Biochemist: The target is an HTH hxlR-type domain-containing protein from Bacillales.

Target sequence: MALSRKKPCEELSKLEKILISIDGRYTPLLILALEKNHRFSDLLRRLPEANKQSLSTALKQLIKYEIVFKDVIKESAPQHIEYGLTEKGKRVRGVLLQMSEIL

Starting minibinder sequence: MLRSLSPSAEYRFGLSLARKIWKSLIQALKEGDDEAADEIIRIAGRLFSKIREEMERRRREEEEEEEEQ

Modelled complex:
């Protein structure tokens, strides 16, 4: 069933419901959103049901689990910080994608 | 998926499996047990690949039956 991702918004909504049912939080959705590195503001925009507090908490937990890393590209103004998946995080993301393909 | 289950039963089974895998994976990661996490990821990958292959095989068989008629 590799076909029919032609409606990303509808399939993302369906996928979001499944993943929230699994964990009850935004953690799986955040891992999926980190297909590539993103700033905090990018992640807020991509995860419309998240707020600053919940996103910050999820990132902190995933960093603790070594699934996500924080990359300080530029410390001086304007500051540039990105988040990305570790190699372990990329493997976890692969499992989530496979789950979505059978549900 | 499983050939004898109704669509709603197949969904509930798949969701139950996904939940068990995810919970086990998160617990292994919380404990820092990388070996367990790697094993869980490997097992999940094989299970989901087999399920996908079976779904594709059934689709091909249905297409062949339609062509024979």
């Amino acid at each position: 069933m590799a076909l029919s991702r032609k409606k990303p918004c509808e399939e993302l909504s369906k996928l979001e419901k499944i993943l929230i049912s699994i964990d009850g939080r935004y953690t799986p959705l955040l891992i999926l959103a980190l297909e590539k590195n993103h700033r905090f503001s990018d992640l807020l925009r991509r995860l419309p049901e998240a707020n600053k507090q919940s996103l910050s908490t999820a990132l902190k937990q995933l960093i603790k689990y070594e699934i996500v890393f924080k990359d300080v590209i530029k410390e001086s103004a304007p500051q540039h910080i990105e988040y990305g998946l570790t190699e372990k995080g990329k493997r976890v993301r692969g499992v989530l994608l496979q789950m979505s393909e059978i549900l | 998926m499983l050939r004898s289950l109704s669509p709603s039963a197949e969904y509930r089974f798949g969701l139950s499996l996904a939940r068990k895998i995810w919970k086990s994976l998160i617990q292994a990661l919380k404990e820092g047990d990388d070996e367990a996490a790697d094993e869980i990821i490997r097992i999940a990958g094989r299970l989901f690949s087999k399920i996908r292959e079976e779904m594709e095989r059934r689709r091909r068989e249905e297409e062949e039956e339609e062509e024979e008629q």

Structural biologist: All the structures and binding effects here are computed predictions, and only experiments could confirm them.

Biochemist: What does Phe48Leu, in the binder's second helix, do?

Structural biologist: It is predicted to boost binding. Phe48 lies against the target's Gln98, Met99 and Ile102. Leucine keeps Gln98 and Ile102 but lets go of Met99, and the backbone of binder Gly45 gains a hydrogen bond to Gln98. The smaller hydrophobic side chain may let the helices settle together more comfortably. This mutant becomes the working design.

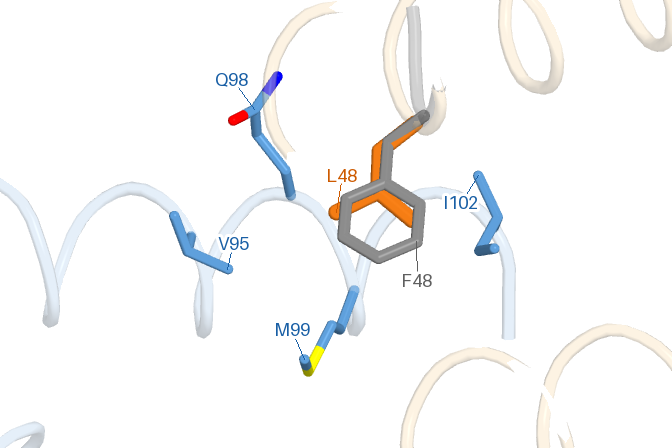
Phe48Leu beside target Val95, Gln98, Met99 and Ile102, with the old side chain gray, the new one orange and target residues blue. Dashes in these pictures mark polar contacts in a single prediction; the description keeps to bonds found in a majority of the models.

Biochemist: And Ala18Tyr, in the first helix?

Structural biologist: The calculation strongly disfavors it. Ala18 rests against target Met99, whereas the tyrosine mutant cannot be placed reliably on the target. A space suited to a methyl group probably has no room for a phenol ring. Alanine stays.

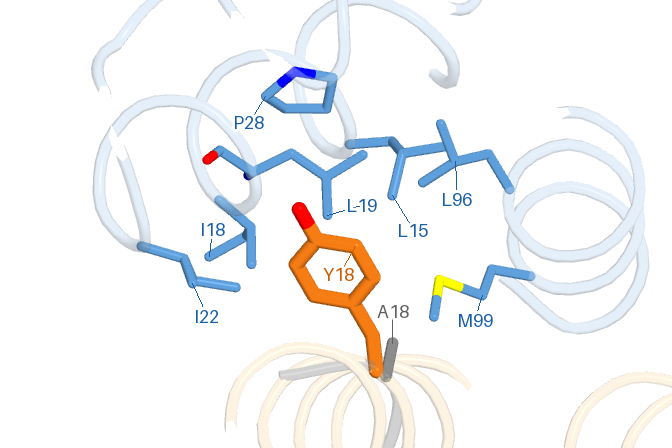
Ala18Tyr laid onto the working design's pose, among target residues including Leu19, Ile22, Leu96 and Met99.

Biochemist: How does Ala44Leu fare in the second helix?

Structural biologist: Its predicted effect is strongly negative. Ala44 only grazes target Val95, which might suggest a gap to fill, but with leucine no dependable complex emerges. The extra bulk may hold the helices apart, so a light contact need not mean spare room.

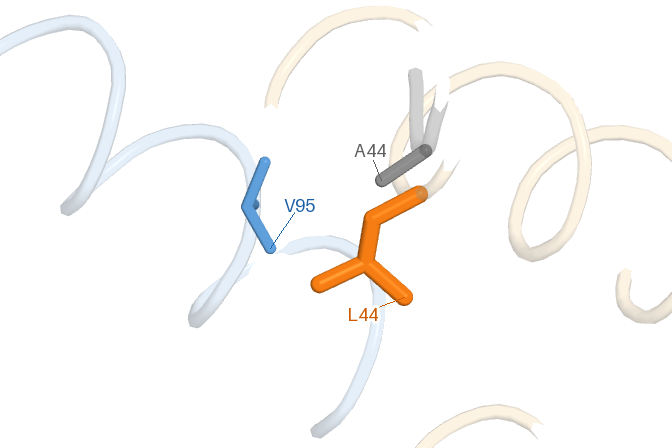
Ala44Leu next to target Val95.

Biochemist: What about Ile41Leu, a turn earlier?

Structural biologist: That one is favored by the calculation. Ile41 contacts target Arg91, while Leu41 reaches Val92 and Val95 as well. Elsewhere, binder Arg19 picks up target Ile18, and binder Trp22 picks up target Leu19. Leucine is the same size but branches farther from the backbone, which generally suits a helix and seems to fit these valines better. Leu41 joins Leu48 in the working design.

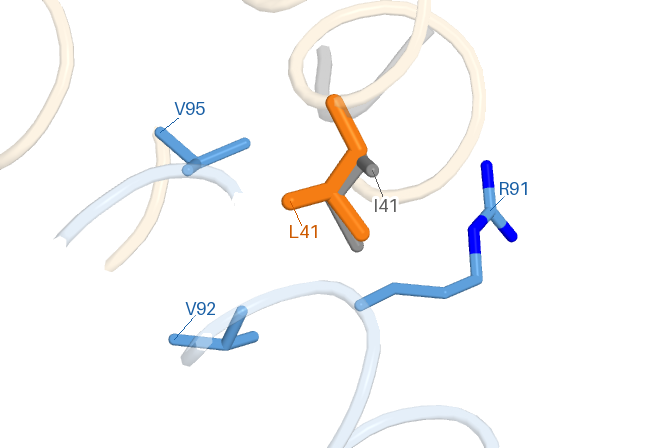
Ile41Leu with target Arg91, Val92 and Val95.

Biochemist: Farther along that helix, what happens with Met55Val?

Structural biologist: It is predicted to diminish binding. Met55 reaches target Ile102, but valine makes no lasting contact, presumably because it is too short. Binder Ile26 and Lys30 also lose their contacts with target Asp23, and binder Ser49 loses its hydrogen bond to target Gln98. Methionine is kept.

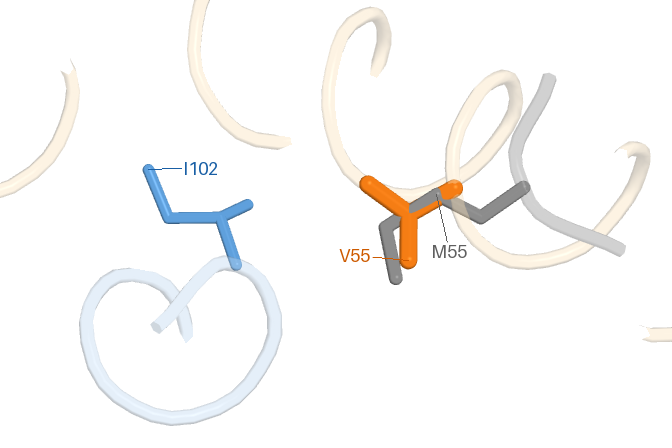
Met55Val and target Ile102.

Biochemist: Suppose Leu29Arg in the first helix comes with Asp38Glu and Met55Phe in the second?

Structural biologist: The combination is strongly disfavored by the calculation. In the working design, Leu29 nestles against target Tyr65 and Ile67, Asp38 forms a salt bridge with target Arg91, and Met55 meets target Ile102. The mutant has no trustworthy bound arrangement. Placing a charge on a hydrophobic patch is a plausible cost, but the three substitutions cannot be judged separately.

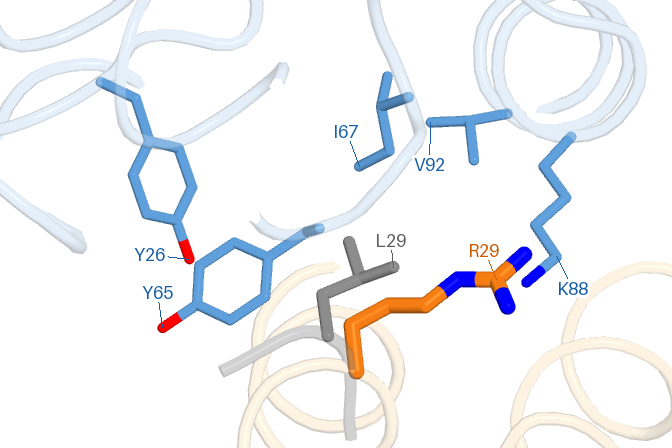
Leu29Arg with target Tyr26, Tyr65, Ile67, Lys88 and Val92.

Biochemist: What is the effect of Ile21Val, in the first helix?

Structural biologist: It is predicted to diminish binding sharply. Both side chains contact target Met99, although binder Ile26 and Lys30 disengage from target Asp23. Removing one carbon may loosen the hydrophobic fit, but the local contacts don't explain so large a penalty.

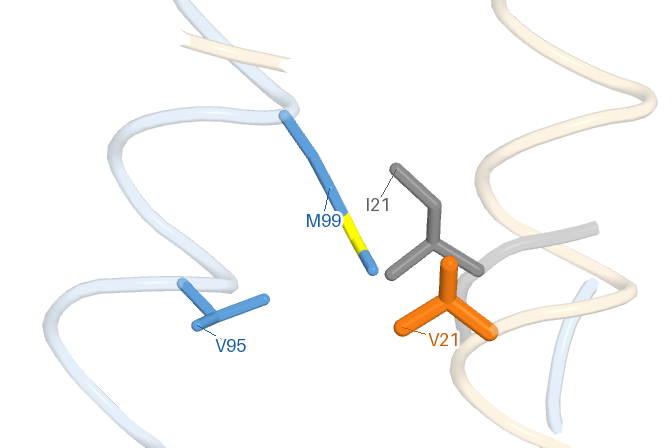
Ile21Val beside target Val95 and Met99.

Biochemist: And Lys30Met, toward the end of that helix?

Structural biologist: The predicted effect is negative. Lys30 leans on target Tyr65 and forms a salt bridge with target Asp23. Methionine preserves the tyrosine contact but has no charge to offer the aspartate, which likely accounts for some of the cost. Binder Arg19 also loses target Ile18, and binder Ile26 loses Asp23.

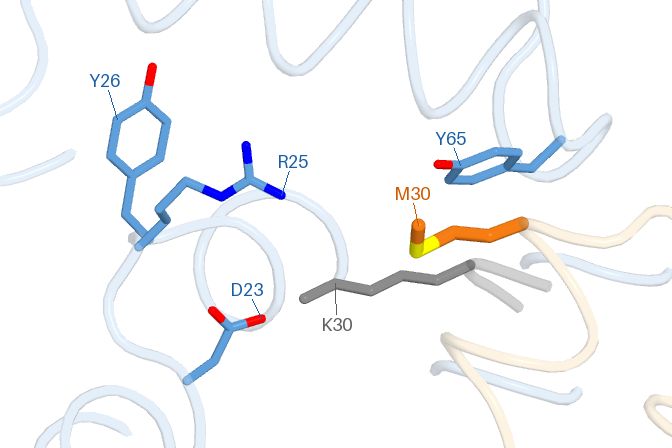
Lys30Met with target Asp23, Arg25, Tyr26 and Tyr65.

Biochemist: How about Ala18Val, Ile26Val and Leu29Val together, all in the first helix?

Structural biologist: The calculation heavily disfavors them. Ala18 ordinarily meets target Met99, Ile26 meets target Asp23, and Leu29 meets target Tyr65 and Ile67. With the valines, the binder's placement becomes uncertain. They add bulk at position 18, shorten the other two side chains and are relatively poor helix formers; any of these could contribute.

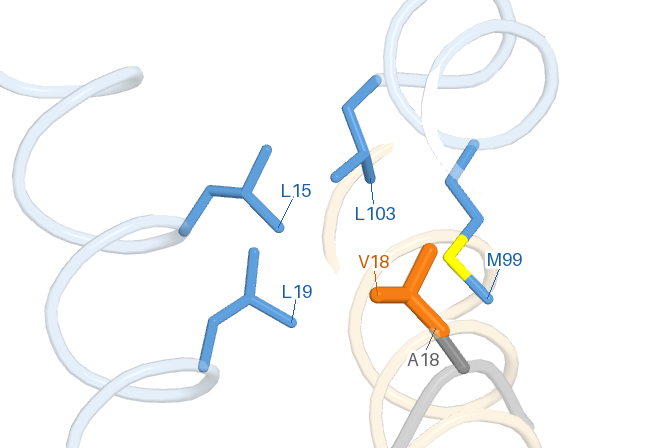
Ala18Val among target Leu15, Leu19, Met99 and Leu103.

Biochemist: What does Arg19Asn do in the same helix?

Structural biologist: It is expected to diminish binding. Arg19 lies along target Ile18, while asparagine only skims target Ile18 and Leu19. Arginine has a long stretch of methylene groups beneath its charge, and a short polar amide probably cannot cover that hydrophobic surface as well.

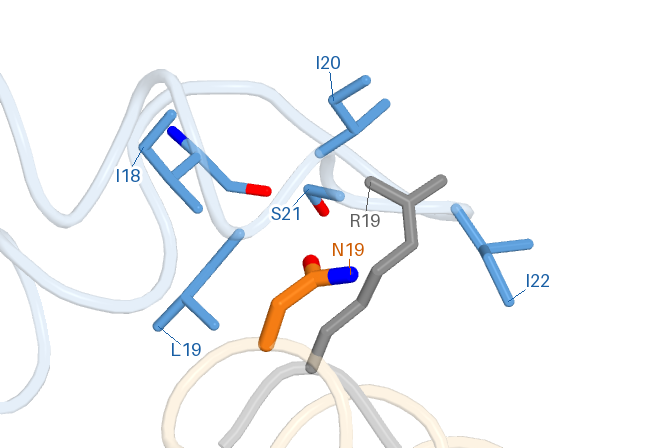
Arg19Asn beside the target stretch from Ile18 to Ile22.

Biochemist: What of the mutant with Tyr11Val and Lys30Trp in the first helix and Leu48His in the second?

Structural biologist: Its predicted effect is very negative. Beforehand, Tyr11 contacts target Lys14 and Leu103, Lys30 engages target Asp23 and Tyr65, and Leu48 sits against target Gln98, Met99 and Ile102. Afterward there is no reliable complex to inspect. Losing an aromatic ring, removing a charge partner and putting a polar ring on a largely hydrophobic site are all possible causes.

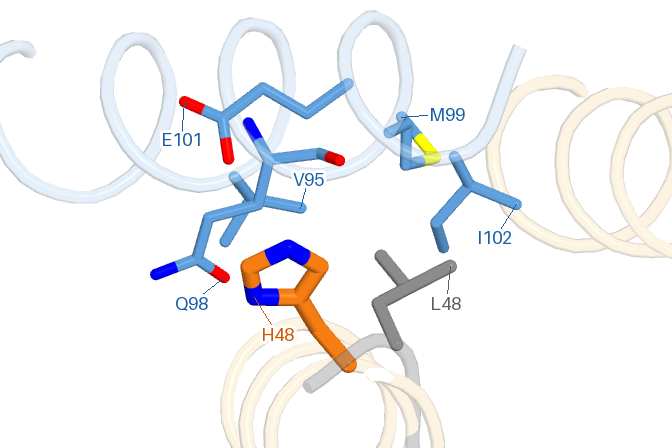
Leu48His with target Val95, Gln98, Met99, Glu101 and Ile102.

Biochemist: How does Trp22Gln, in the first helix, come out?

Structural biologist: It is strongly disfavored by the calculation. Trp22 fits among the target's Leu19, Ile22, Pro28, Val92 and Leu96, spanning parts of the chain that are distant in sequence. The glutamine mutant finds no convincing position. Glutamine can donate a hydrogen bond as tryptophan does, but it lacks the broad nonpolar face that this pocket appears to need.

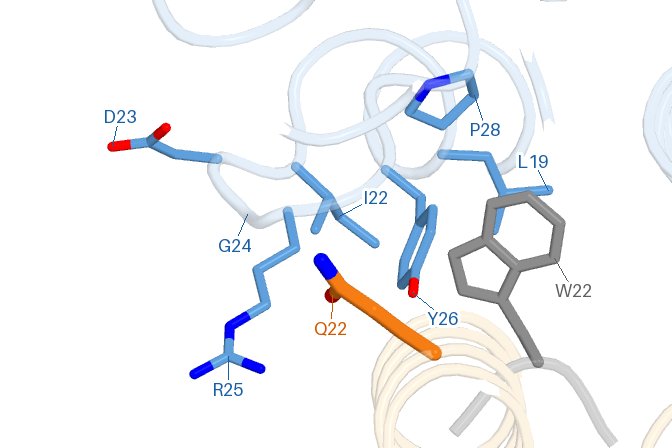
Trp22Gln with nearby target residues including Leu19, Ile22, Asp23 and Pro28.

Biochemist: And Trp22Leu at the same position?

Structural biologist: That too is predicted to diminish binding greatly, and again the binder cannot be placed with any certainty. Since both a polar and a hydrophobic replacement fare badly, the pocket probably depends on the size and flat shape of the indole ring. The working design keeps Trp22.

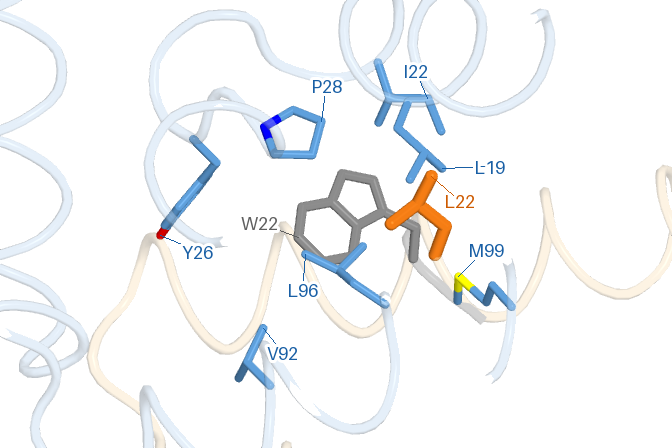
Trp22Leu laid onto the working design's pose, with target residues including Leu19, Ile22, Pro28, Val92 and Leu96.

Biochemist: What if Gly14Ala and Leu15Lys in the first helix accompany Leu48Phe in the second?

Structural biologist: The predicted effect is large and negative. Gly14 merely brushes target Ile102 and Leu103, and alanine makes firmer contact with Ile102. However, binder Leu15 covers the target's Lys14, Leu15, Ile18 and Leu103, of which lysine retains only Ile18. Phe48 trades target Gln98 for Val95. The backbone of binder Asp38 gains a hydrogen bond to target Arg91, while binder Ile26 loses target Asp23. Lost hydrophobic cover at position 15 is a reasonable suspect, though undoing Phe48Leu may also matter.

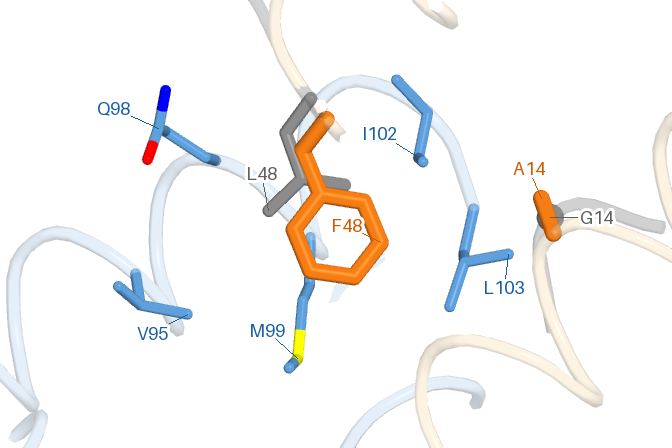
Leu48Phe and Gly14Ala with target Val95, Gln98, Met99, Ile102 and Leu103.

Biochemist: How do Lys23Phe and Lys30Phe in the first helix do alongside Met55Phe in the second?

Structural biologist: The calculation disfavors them by a wide margin. Binder position 23 shifts from target Ile22 to Asp23, Phe30 keeps target Tyr65 without the salt bridge to Asp23, and Phe55 hardly reaches target Ile102. Binder Arg19 and Ile26 lose their contacts too. Surrounding an aspartate with nonpolar rings in place of lysines may be costly, but no single substitution can be blamed.

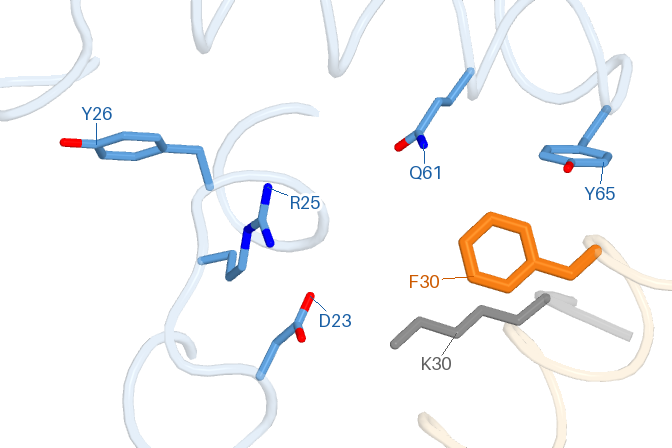
Lys30Phe with target Asp23, Arg25, Tyr26, Gln61 and Tyr65.

Biochemist: Back at binder position 19, what about Arg19Leu?

Structural biologist: It is predicted to diminish binding. The contact with target Ile18 gives way to a glancing one with target Ile22. Binder Lys30 loses its salt bridge, and binder Arg42 comes near the similarly charged target Arg91. Taken with the asparagine result, this suggests that arginine's reach or charge matters more than simple hydrophobicity.

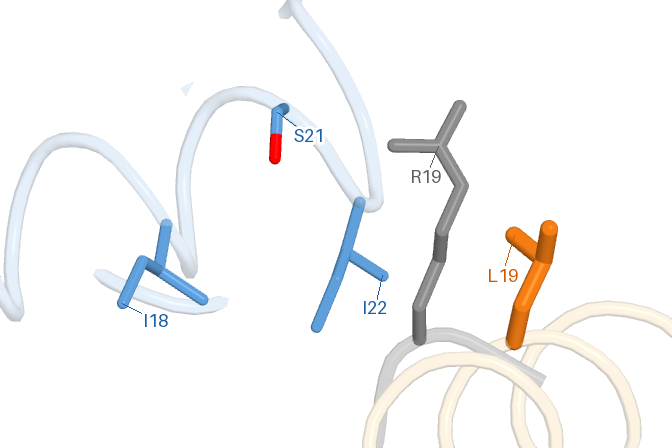
Arg19Leu beside target Ile18, Ser21 and Ile22.

Biochemist: And Ile21Leu, two residues along?

Structural biologist: Here the predicted effect is strongly negative. Ile21 sits snugly against target Met99, which leucine scarcely meets. Binder Trp22 exchanges target Leu19 for Asp23, and binder Arg19 and Ile26 lose their contacts, though the backbone of binder Asp38 gains a hydrogen bond to target Arg91. With valine also disfavored, the site seems to need both isoleucine's size and its branching. The same swap is favored at position 41, so its value depends on the surroundings.

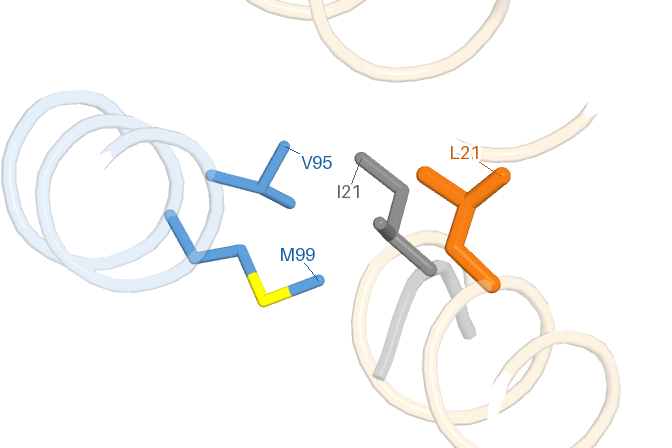
Ile21Leu next to target Val95 and Met99.

Biochemist: What comes of Ile26Phe in the first helix with Asp38Glu and Ala44Ile in the second?

Structural biologist: Together they are expected to diminish binding severely. The original residues contact target Asp23, Arg91 and Val95, respectively, and the mutant yields no credible bound structure. Crowding at position 44 would agree with the Ala44Leu result, although the larger ring and longer acid could contribute as well.

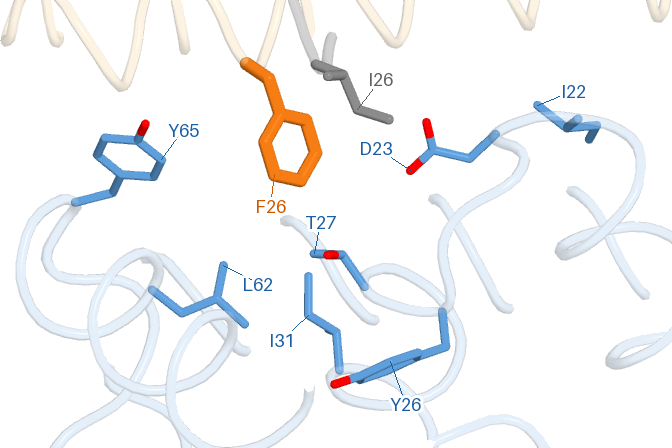
Ile26Phe among target residues including Ile22, Asp23, Thr27, Ile31 and Tyr65.

Biochemist: What about Phe13Tyr and Gly14Ala in the first helix with Leu47Glu in the second?

Structural biologist: This mutant is predicted to boost binding. Ala14 settles against target Leu103, which glycine only brushes, while binder positions 13 and 47 make no persistent target contact before or after. Binder Trp22 gains a hydrogen bond to the backbone of target Leu19. Binder Arg52 gives up its salt bridge with target Glu101 and meets target Ile102, which binder Leu48 releases. Alanine may add packing and steady the helix, but its share isn't isolated, and it also appears in a disfavored combination. All three substitutions enter the working design.

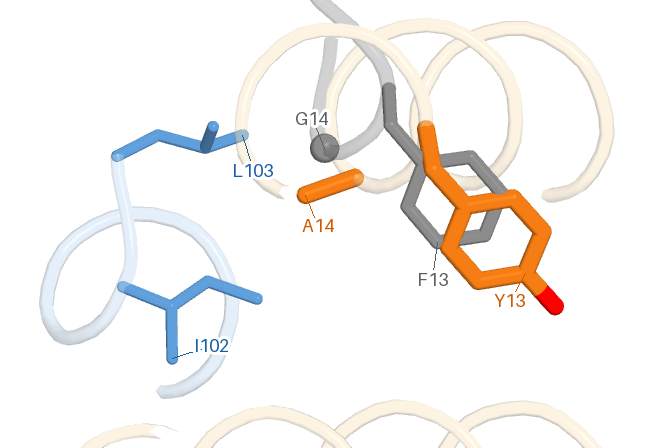
Gly14Ala and Phe13Tyr with target Ile102 and Leu103.

Biochemist: Which design comes out best overall?

Structural biologist: That one, carrying Phe13Tyr, Gly14Ala, Ile41Leu, Leu47Glu and Phe48Leu. The calculation strongly favors it over the starting design and predicts its interface with confidence.

Final sequence: MLRSLSPSAEYRYALSLARKIWKSLIQALKEGDDEAADEILRIAGRELSKIREEMERRRREEEEEEEEQ

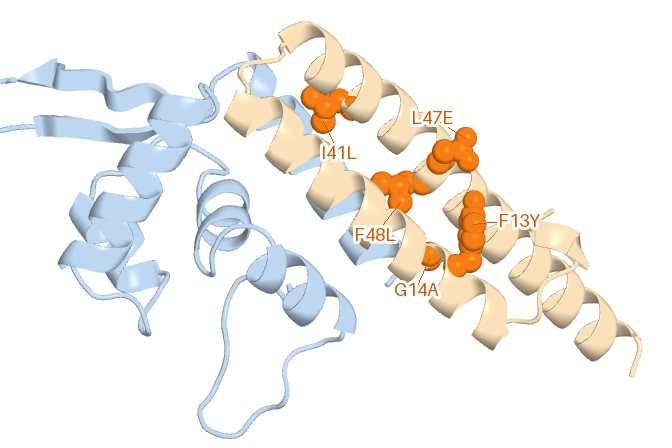
The whole final complex, with the target pale blue, the binder pale orange and side chains that differ from the start as orange spheres.

Biochemist: So what does this target want from a binder?

Structural biologist: The predictions favor two helices presenting a closely fitted hydrophobic face. On the binder's first helix, that means tryptophan at 22 for the pocket around target Leu19, Pro28 and Leu96, with alanine at 18 and isoleucine at 21 against target Met99. Leucines at 15 and 29 and alanine at 14 extend that face, though their evidence comes only from combined substitutions. On the second helix, the predictions favor leucines at 41 and 48, a small residue at 44, and methionine's reach at 55, together following the target helix from Arg91 to Ile102.

Around this core, they favor binder Arg19 over target Ile18 and binder Lys30 paired with target Asp23. Binder Asp34 and Asp38 pair with target Lys88 and Arg91, although neither is tested alone. The changes to avoid, according to the calculation, are adding bulk at binder positions 18 or 44, shrinking Trp22, reshaping Ile21, shortening Arg19 or Met55, and removing the charge at 30.